# Shaping a nanobody against a RES domain-containing protein

The surface this nanobody covers, on a RES domain-containing protein from Owenweeksia hongkongensis, is a patch of loops and helices. The loops present histidines, a leucine and exposed backbone, while the helices add aromatic, polar and charged side chains.

Target sequence: MKLYRITHPNHAYDISGMGAKLYGGRWNSEGKAVVYTASTISLAMLETMTHTDVEWLRKPFSLNILSIPDHLHIQKLTEDKLTSDWRNFPYSPSTVEYGDNWIDNRLTAILQVPSAVNSFESNFLLNPLHPDFYQIKVEEVKEIKFDLRLVL

Starting nanobody: QVQLQESGGGLVQAGGSLRLSCAASERLDDRWIVGWFRQAPGREREFLAQISFADDRTYYAESVKDRTTISRDNAKNTVYLEMNNLNADDTGIYFCAAVDLESPVLENGNAYWGQGTQVTVSS

The two are predicted to dock like this:
Amino acid sequence: MKLYRITHPNHAYDISGMGAKLYGGRWNSEGKAVVYTASTISLAMLETMTHTDVEWLRKPFSLNILSIPDHLHIQKLTEDKLTSDWRNFPYSPSTVEYGDNWIDNRLTAILQVPSAVNSFESNFLLNPLHPDFYQIKVEEVKEIKFDLRLVL
Amino acid sequence: QVQLQESGGGLVQAGGSLRLSCAASERLDDRWIVGWFRQAPGREREFLAQISFADDRTYYAESVKDRTTISRDNAKNTVYLEMNNLNADDTGIYFCAAVDLESPVLENGNAYWGQGTQVTVSS
Repeated sequence: MKLYRITHPNHAYDISGMGAKLYGGRWNSEGKAVVYTASTISLAMLETMTHTDVEWLRKPFSLNILSIPDHLHIQKLTEDKLTSDWRNFPYSPSTVEYGDNWIDNRLTAILQVPSAVNSFESNFLLNPLHPDFYQIKVEEVKEIKFDLRLVL
Repeated sequence: QVQLQESGGGLVQAGGSLRLSCAASERLDDRWIVGWFRQAPGREREFLAQISFADDRTYYAESVKDRTTISRDNAKNTVYLEMNNLNADDTGIYFCAAVDLESPVLENGNAYWGQGTQVTVSS
């Protein structure tokens, strides 16, 4: 299957998880390397808009298209299992702790989570520390631009 | 709810072997992954090995992979950990843990954990 990650052009092909490690996220504390991806290109664009200042959204980005082998196991976390505050900003401790434990347990390479931006779709977390991670490849990188009407 | 019970711990001489068992309270189908962990005194819990029930795929921590085997017996609903050439650094509490790929656990570190079994390696 394919997964999608939008980055600044200087970080094209980067699936090290260092961005999440340096700054933390909804599903990880600072110090934990993890790769955030989206199930669709449109979801990846929406996710980028929530984390990026408007002035930067007017510049081109890199769309990283990841290839996931069909035999890799995907652990699923569904919204009905989450506390009511899971969409909060600043991030709920419950989602951060869940992600940290998933990273540390290393029992799966891929965790499917609901998107706080669009709860009808999923984001996928990738664990660089799992043995299966080496099978995940950035298959292609394309330039992507946001429509100027979205960034007004 | 799945309950896990470890057994087979105890005192072992250096250079010896261990075989631990993790018995599950109910049948685990192909959605399950079971792992073995250990915790030495004053240290953090460390991953040792895992087995996927879908395809029997196994993974091992690099530090132990040359002397460790994880396996299962479906008839006994049990997962085993065998480890050879033990040394004092192998002393600790050994835990099994299980996750259901389709039904997350939000408590207890996101897994069903056993109580643990003590392994002590004497020189």

Numbering runs sequentially along each chain, without an antibody scheme. All structures and outcomes here are computed predictions, and none has been confirmed by experiment.

At the start, the binder's CDR1 and CDR2 loops meet target H73, with CDR2 also reaching target H71, L107 and H130 to D132. CDR3 runs along target Q75 and K76 toward Y98. Each candidate is made from the best design so far, the current lead.

## V99I/P104V

The first candidate, V99I/P104V, scores far below the starting design. In the original CDR3, V99 rests against target L107, and P104 against target L77, K81 and Y98. Both substitutions stay hydrophobic, but isoleucine adds bulk and valine lacks proline's backbone constraint. Either could disturb the fit, though the candidate has no reliable pose in which to check.

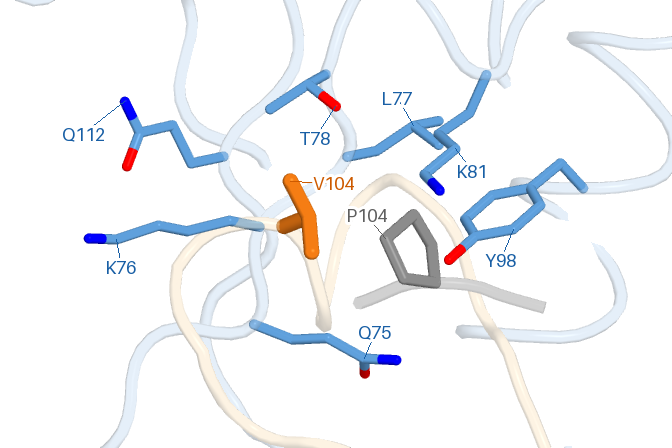
P104V is overlaid on the earlier pose near target L77, K81 and Y98, with the old side chain gray, the new one orange and target residues blue. Each close-up shows one of several predicted models, with close polar atoms joined by dashes; only those that persist from model to model count as bonds in the text.

## E102G/V105S

E102G/V105S is predicted to impair binding severely. Binder E102 forms a salt bridge with target K76, while V105 only grazes target Y98. Glycine removes the charge and may loosen CDR3, but the modelled complex is too uncertain to establish a cause.

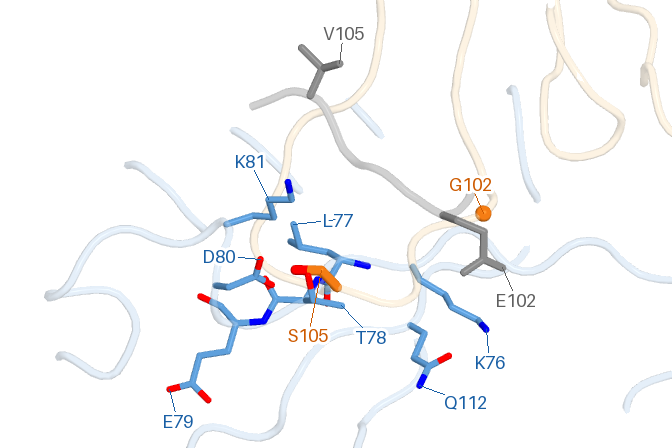
E102G/V105S is overlaid on the earlier pose beside target K76 through K81.

## V105P/N110T

V105P/N110T underperforms the starting design in silico. Binder position 105 stays marginal to the interface. N110 hydrogen-bonds to the backbone of target Y98, whereas T110 bonds to target Q75 and N105 and lies against Y98 and W102. Elsewhere, binder E102 loses target K76 and P104 loses target K81, suggesting a CDR3 rearrangement that the new contacts do not repay.

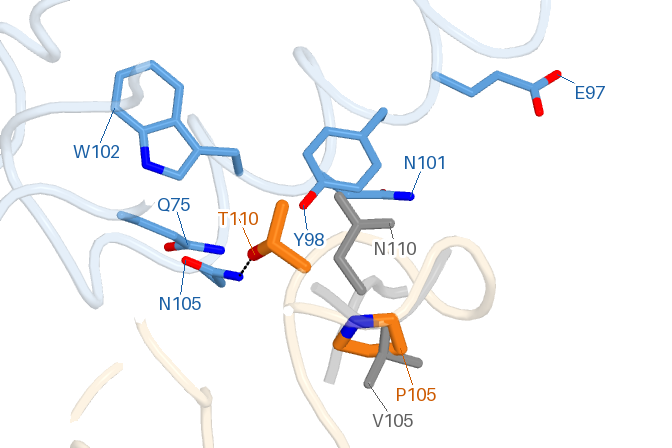
V105P/N110T is shown with target Q75, Y98, W102 and N105.

## I33S/Y59L

With I33S/Y59L, the design scores far below the current lead and cannot be placed confidently. Binder I33 in CDR1 normally leans on target H73. Y59 in CDR2 covers target H130, P131 and D132 and hydrogen-bonds to the aspartate. Serine offers less packing surface, and leucine has neither ring nor hydroxyl, so either loss could matter.

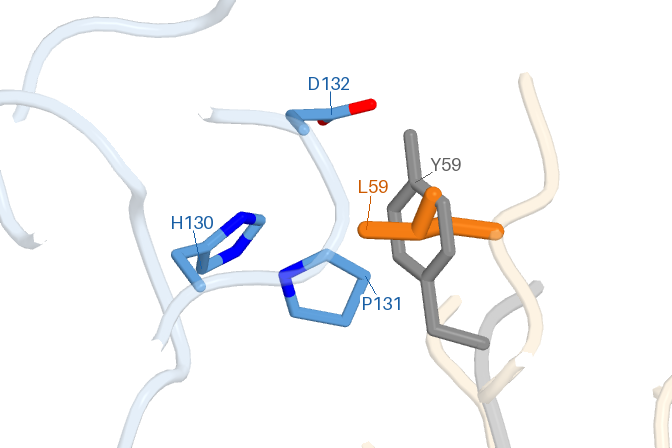
Y59L appears beside target H130, P131 and D132.

## S52D/V105S

S52D/V105S is predicted to impair binding. In CDR2, D52 keeps serine's hydrogen bond to target H73 but loses its packing, while S105 remains peripheral. Binder Y59 loses target H130 and E102 loses target K76, although S103 gains a bond to target K81. A carboxylate may fit poorly here, but this pair does not isolate it.

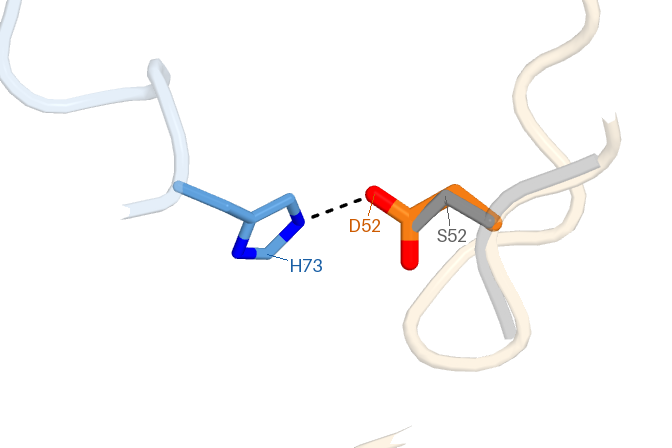
S52D is drawn next to target H73.

## I33P/D55S

The I33P/D55S candidate underperforms by a wide margin in silico. Both original residues face target H73, I33 closely and D55 only faintly. Proline removes a backbone hydrogen-bond donor and could distort CDR1, an inference with no dependable pose to support it.

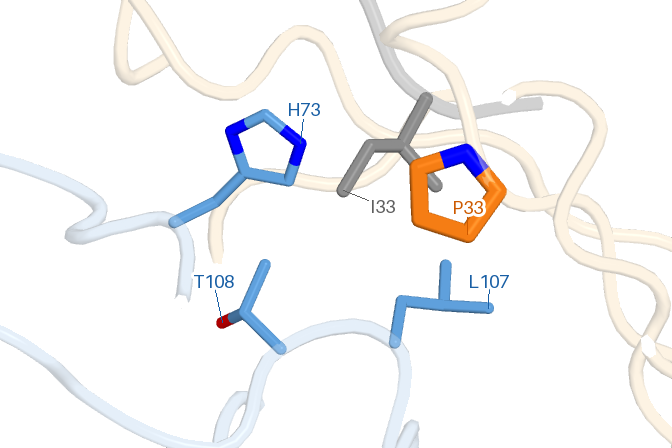
I33P is shown with target H73, L107 and T108.

## G35F/S52L

G35F/S52L scores far below the current lead, still the starting design. Binder G35 in CDR1 just brushes target L107, and S52 hydrogen-bonds to target H73. Large hydrophobic side chains may crowd these small sites, though no trustworthy arrangement emerges.

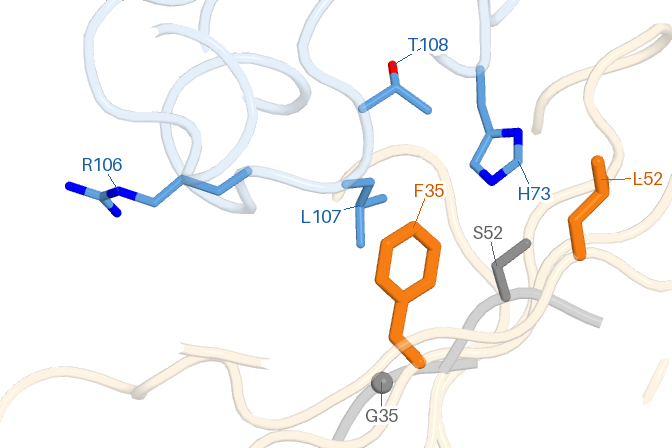
G35F/S52L appears with target H73, R106, L107 and T108.

## S52A/L106T

S52A/L106T is predicted to improve binding and becomes the current lead. A52 still nestles against target H73 without serine's hydrogen bond, and binder D55 now bonds to that histidine. In CDR3, T106 gives up leucine's contacts with target K81 and Y98, while binder D100 and N110 gain backbone hydrogen bonds to target Q75.

These gains may outweigh the loss of binder E102's salt bridge and G109's bond to target N105. Neither substitution can be credited alone, but the salt bridge appears dispensable.

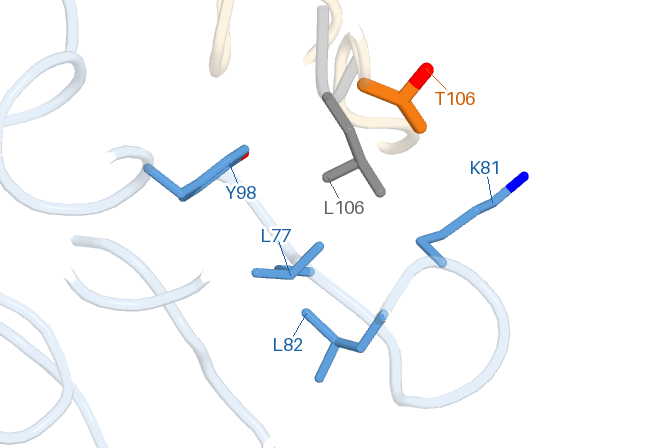
L106T is drawn with target L77, K81, L82 and Y98.

## R31N/V105P

R31N/V105P scores below the new lead. Binder position 31 in CDR1 has no lasting target contact with either side chain, and position 105 still only skims target Y98. Binder D100 and N110 lose their hydrogen bonds to target Q75, a possible indirect cost despite added packing against target K76 and K81.

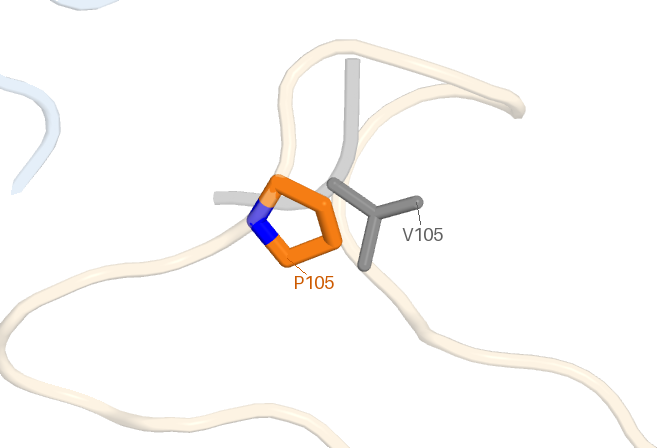
V105P is shown with no target residue close enough to draw.

## G35S/G109S

A large loss of binding is predicted for G35S/G109S. Binder G35 lightly touches target L107, as G109 does target Y98 and N101. Glycine permits tight spaces and unusual backbone angles, which one or both sites may need. The candidate's placement is too doubtful to say which.

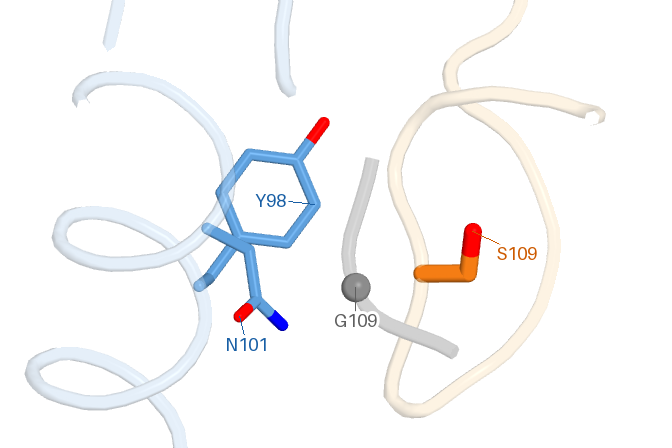
G109S appears near target Y98 and N101.

## A54S/T58I

A54S/T58I outperforms the current lead in silico, and both CDR2 substitutions are carried forward. Their own contacts do not explain this: position 54 still grazes target H73, and position 58 makes no steady contact. The benefit may be indirect, since binder Q50 gains a hydrogen bond to target H130 and P104 settles against target Q75 and K76, although D100 loses its bond to target Q75.

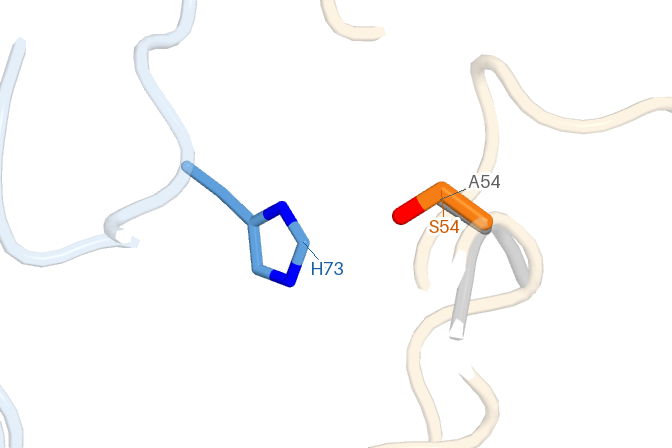
A54S is shown beside target H73.

## L101Y/N108Y

The CDR3 pair L101Y/N108Y scores far below the current lead. Y101 retains leucine's packing against target H73 and Q75 and its backbone bond with target K76, and it adds target I74. Y108 loses a faint contact with target N101. Meanwhile, binder D55 and R57 lose hydrogen bonds to target H73 and H71, respectively, so the added bulk may displace CDR2.

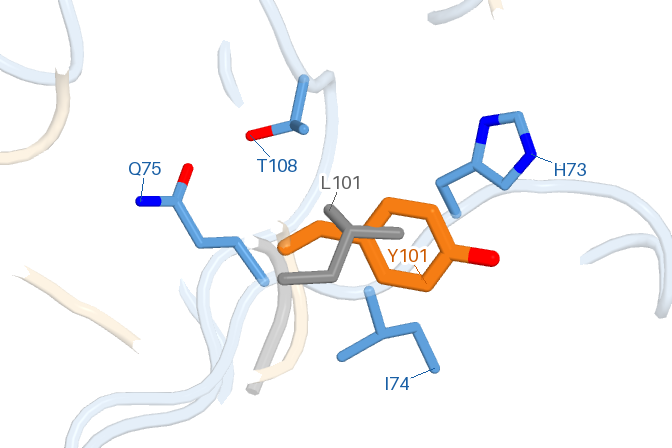
L101Y is drawn among target H73, I74, Q75 and T108.

## R57K/Y59W

R57K/Y59W is expected to impair binding sharply. Binder R57 lies along target H71 and bonds to its backbone, whereas K57 instead forms a salt bridge with target D132. W59 keeps tyrosine's contacts and adds target H73, but binder Q50 loses its bond to target H130. The lost contacts may matter more than the new ones, even with such conservative substitutions.

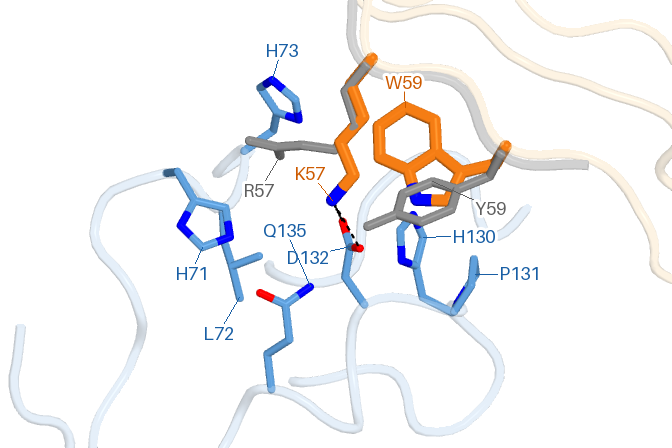
R57K/Y59W appears with target H71, H73, H130, P131 and D132.

## A52S/V105S

A52S/V105S scores about level with the current lead and is not kept. Restoring S52 recovers its hydrogen bond to target H73 as binder D55 loses its own. S105 gives up valine's packing against target K81, present in this lead, while binder S103 gains a bond to that lysine. These exchanges plausibly cancel.

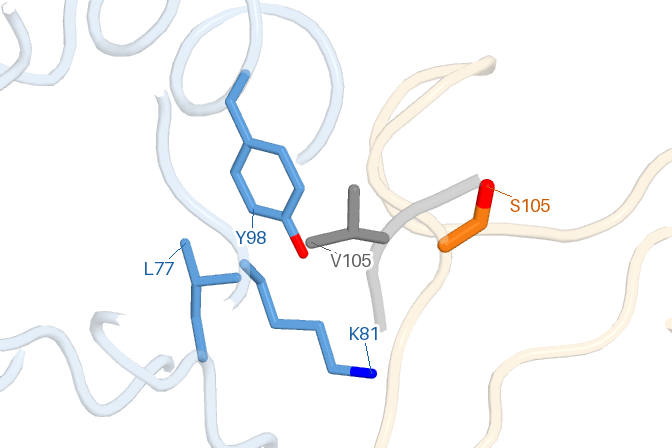
V105S is shown with target L77, K81 and Y98.

## W32Y/V105P

W32Y/V105P scores above the current lead and replaces it. Binder position 32 in CDR1 holds no steady target contact before or after, and P105 leaves target K81 to skim Y98. Binder P104 loses some contacts, but N108 now lies against target S94 and E97 and hydrogen-bonds to the glutamate, suggesting a reshaped CDR3. V105P also appears in two candidates that underperform, so any benefit from proline seems to depend on its context.

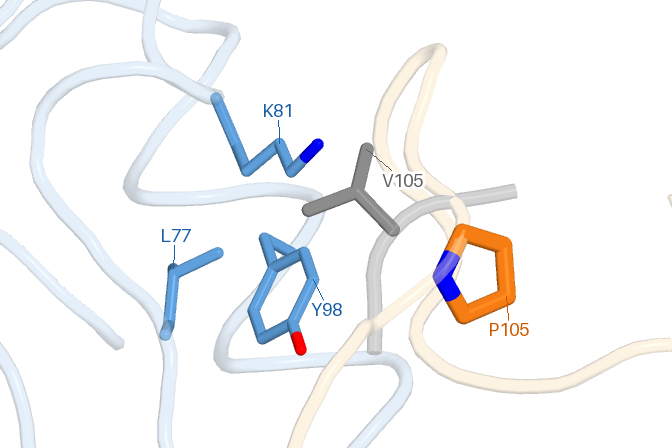
V105P is drawn with target L77, K81 and Y98.

## The final design

The best design carries W32Y/S52A/A54S/T58I/V105P/L106T. It scores far above the start, and its interface is predicted with confidence.

Final nanobody: QVQLQESGGGLVQAGGSLRLSCAASERLDDRYIVGWFRQAPGREREFLAQIAFSDDRIYYAESVKDRTTISRDNAKNTVYLEMNNLNADDTGIYFCAAVDLESPPTENGNAYWGQGTQVTVSS

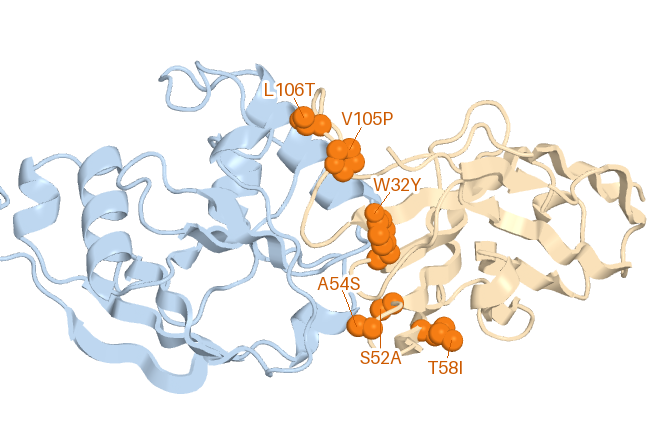
The whole final complex shows the target in pale blue, the binder in pale orange and side chains that differ from the start as orange spheres.

## What this target wants from a binder

The predictions favor hydrophobic cover for target L107, supplied by binder F37, F47 and V99, with Q50 bonding to the leucine's backbone. Around target H73, they favor aliphatic I33 and L101, a small neutral residue at binder position 52, and hydrogen-bond partners at 54 and 55. Binder R57 spans target H71, H73 and D132, while Y59 offers a ring and hydroxyl to target H130 through D132.

In CDR3, the favored arrangement pairs L101's backbone with target K76 and sets P104 against target L77 and Y98. Binder asparagines 108 and 110 supply hydrogen bonds to target E97, Q75 and N105.

The predictions argue against enlarging binder G35, G109 or L101, or replacing I33, R57, Y59 or P104, though each warning rests on paired substitutions. Modelled gains come mostly from modest changes at the edge of the interface that leave its central side chains in place.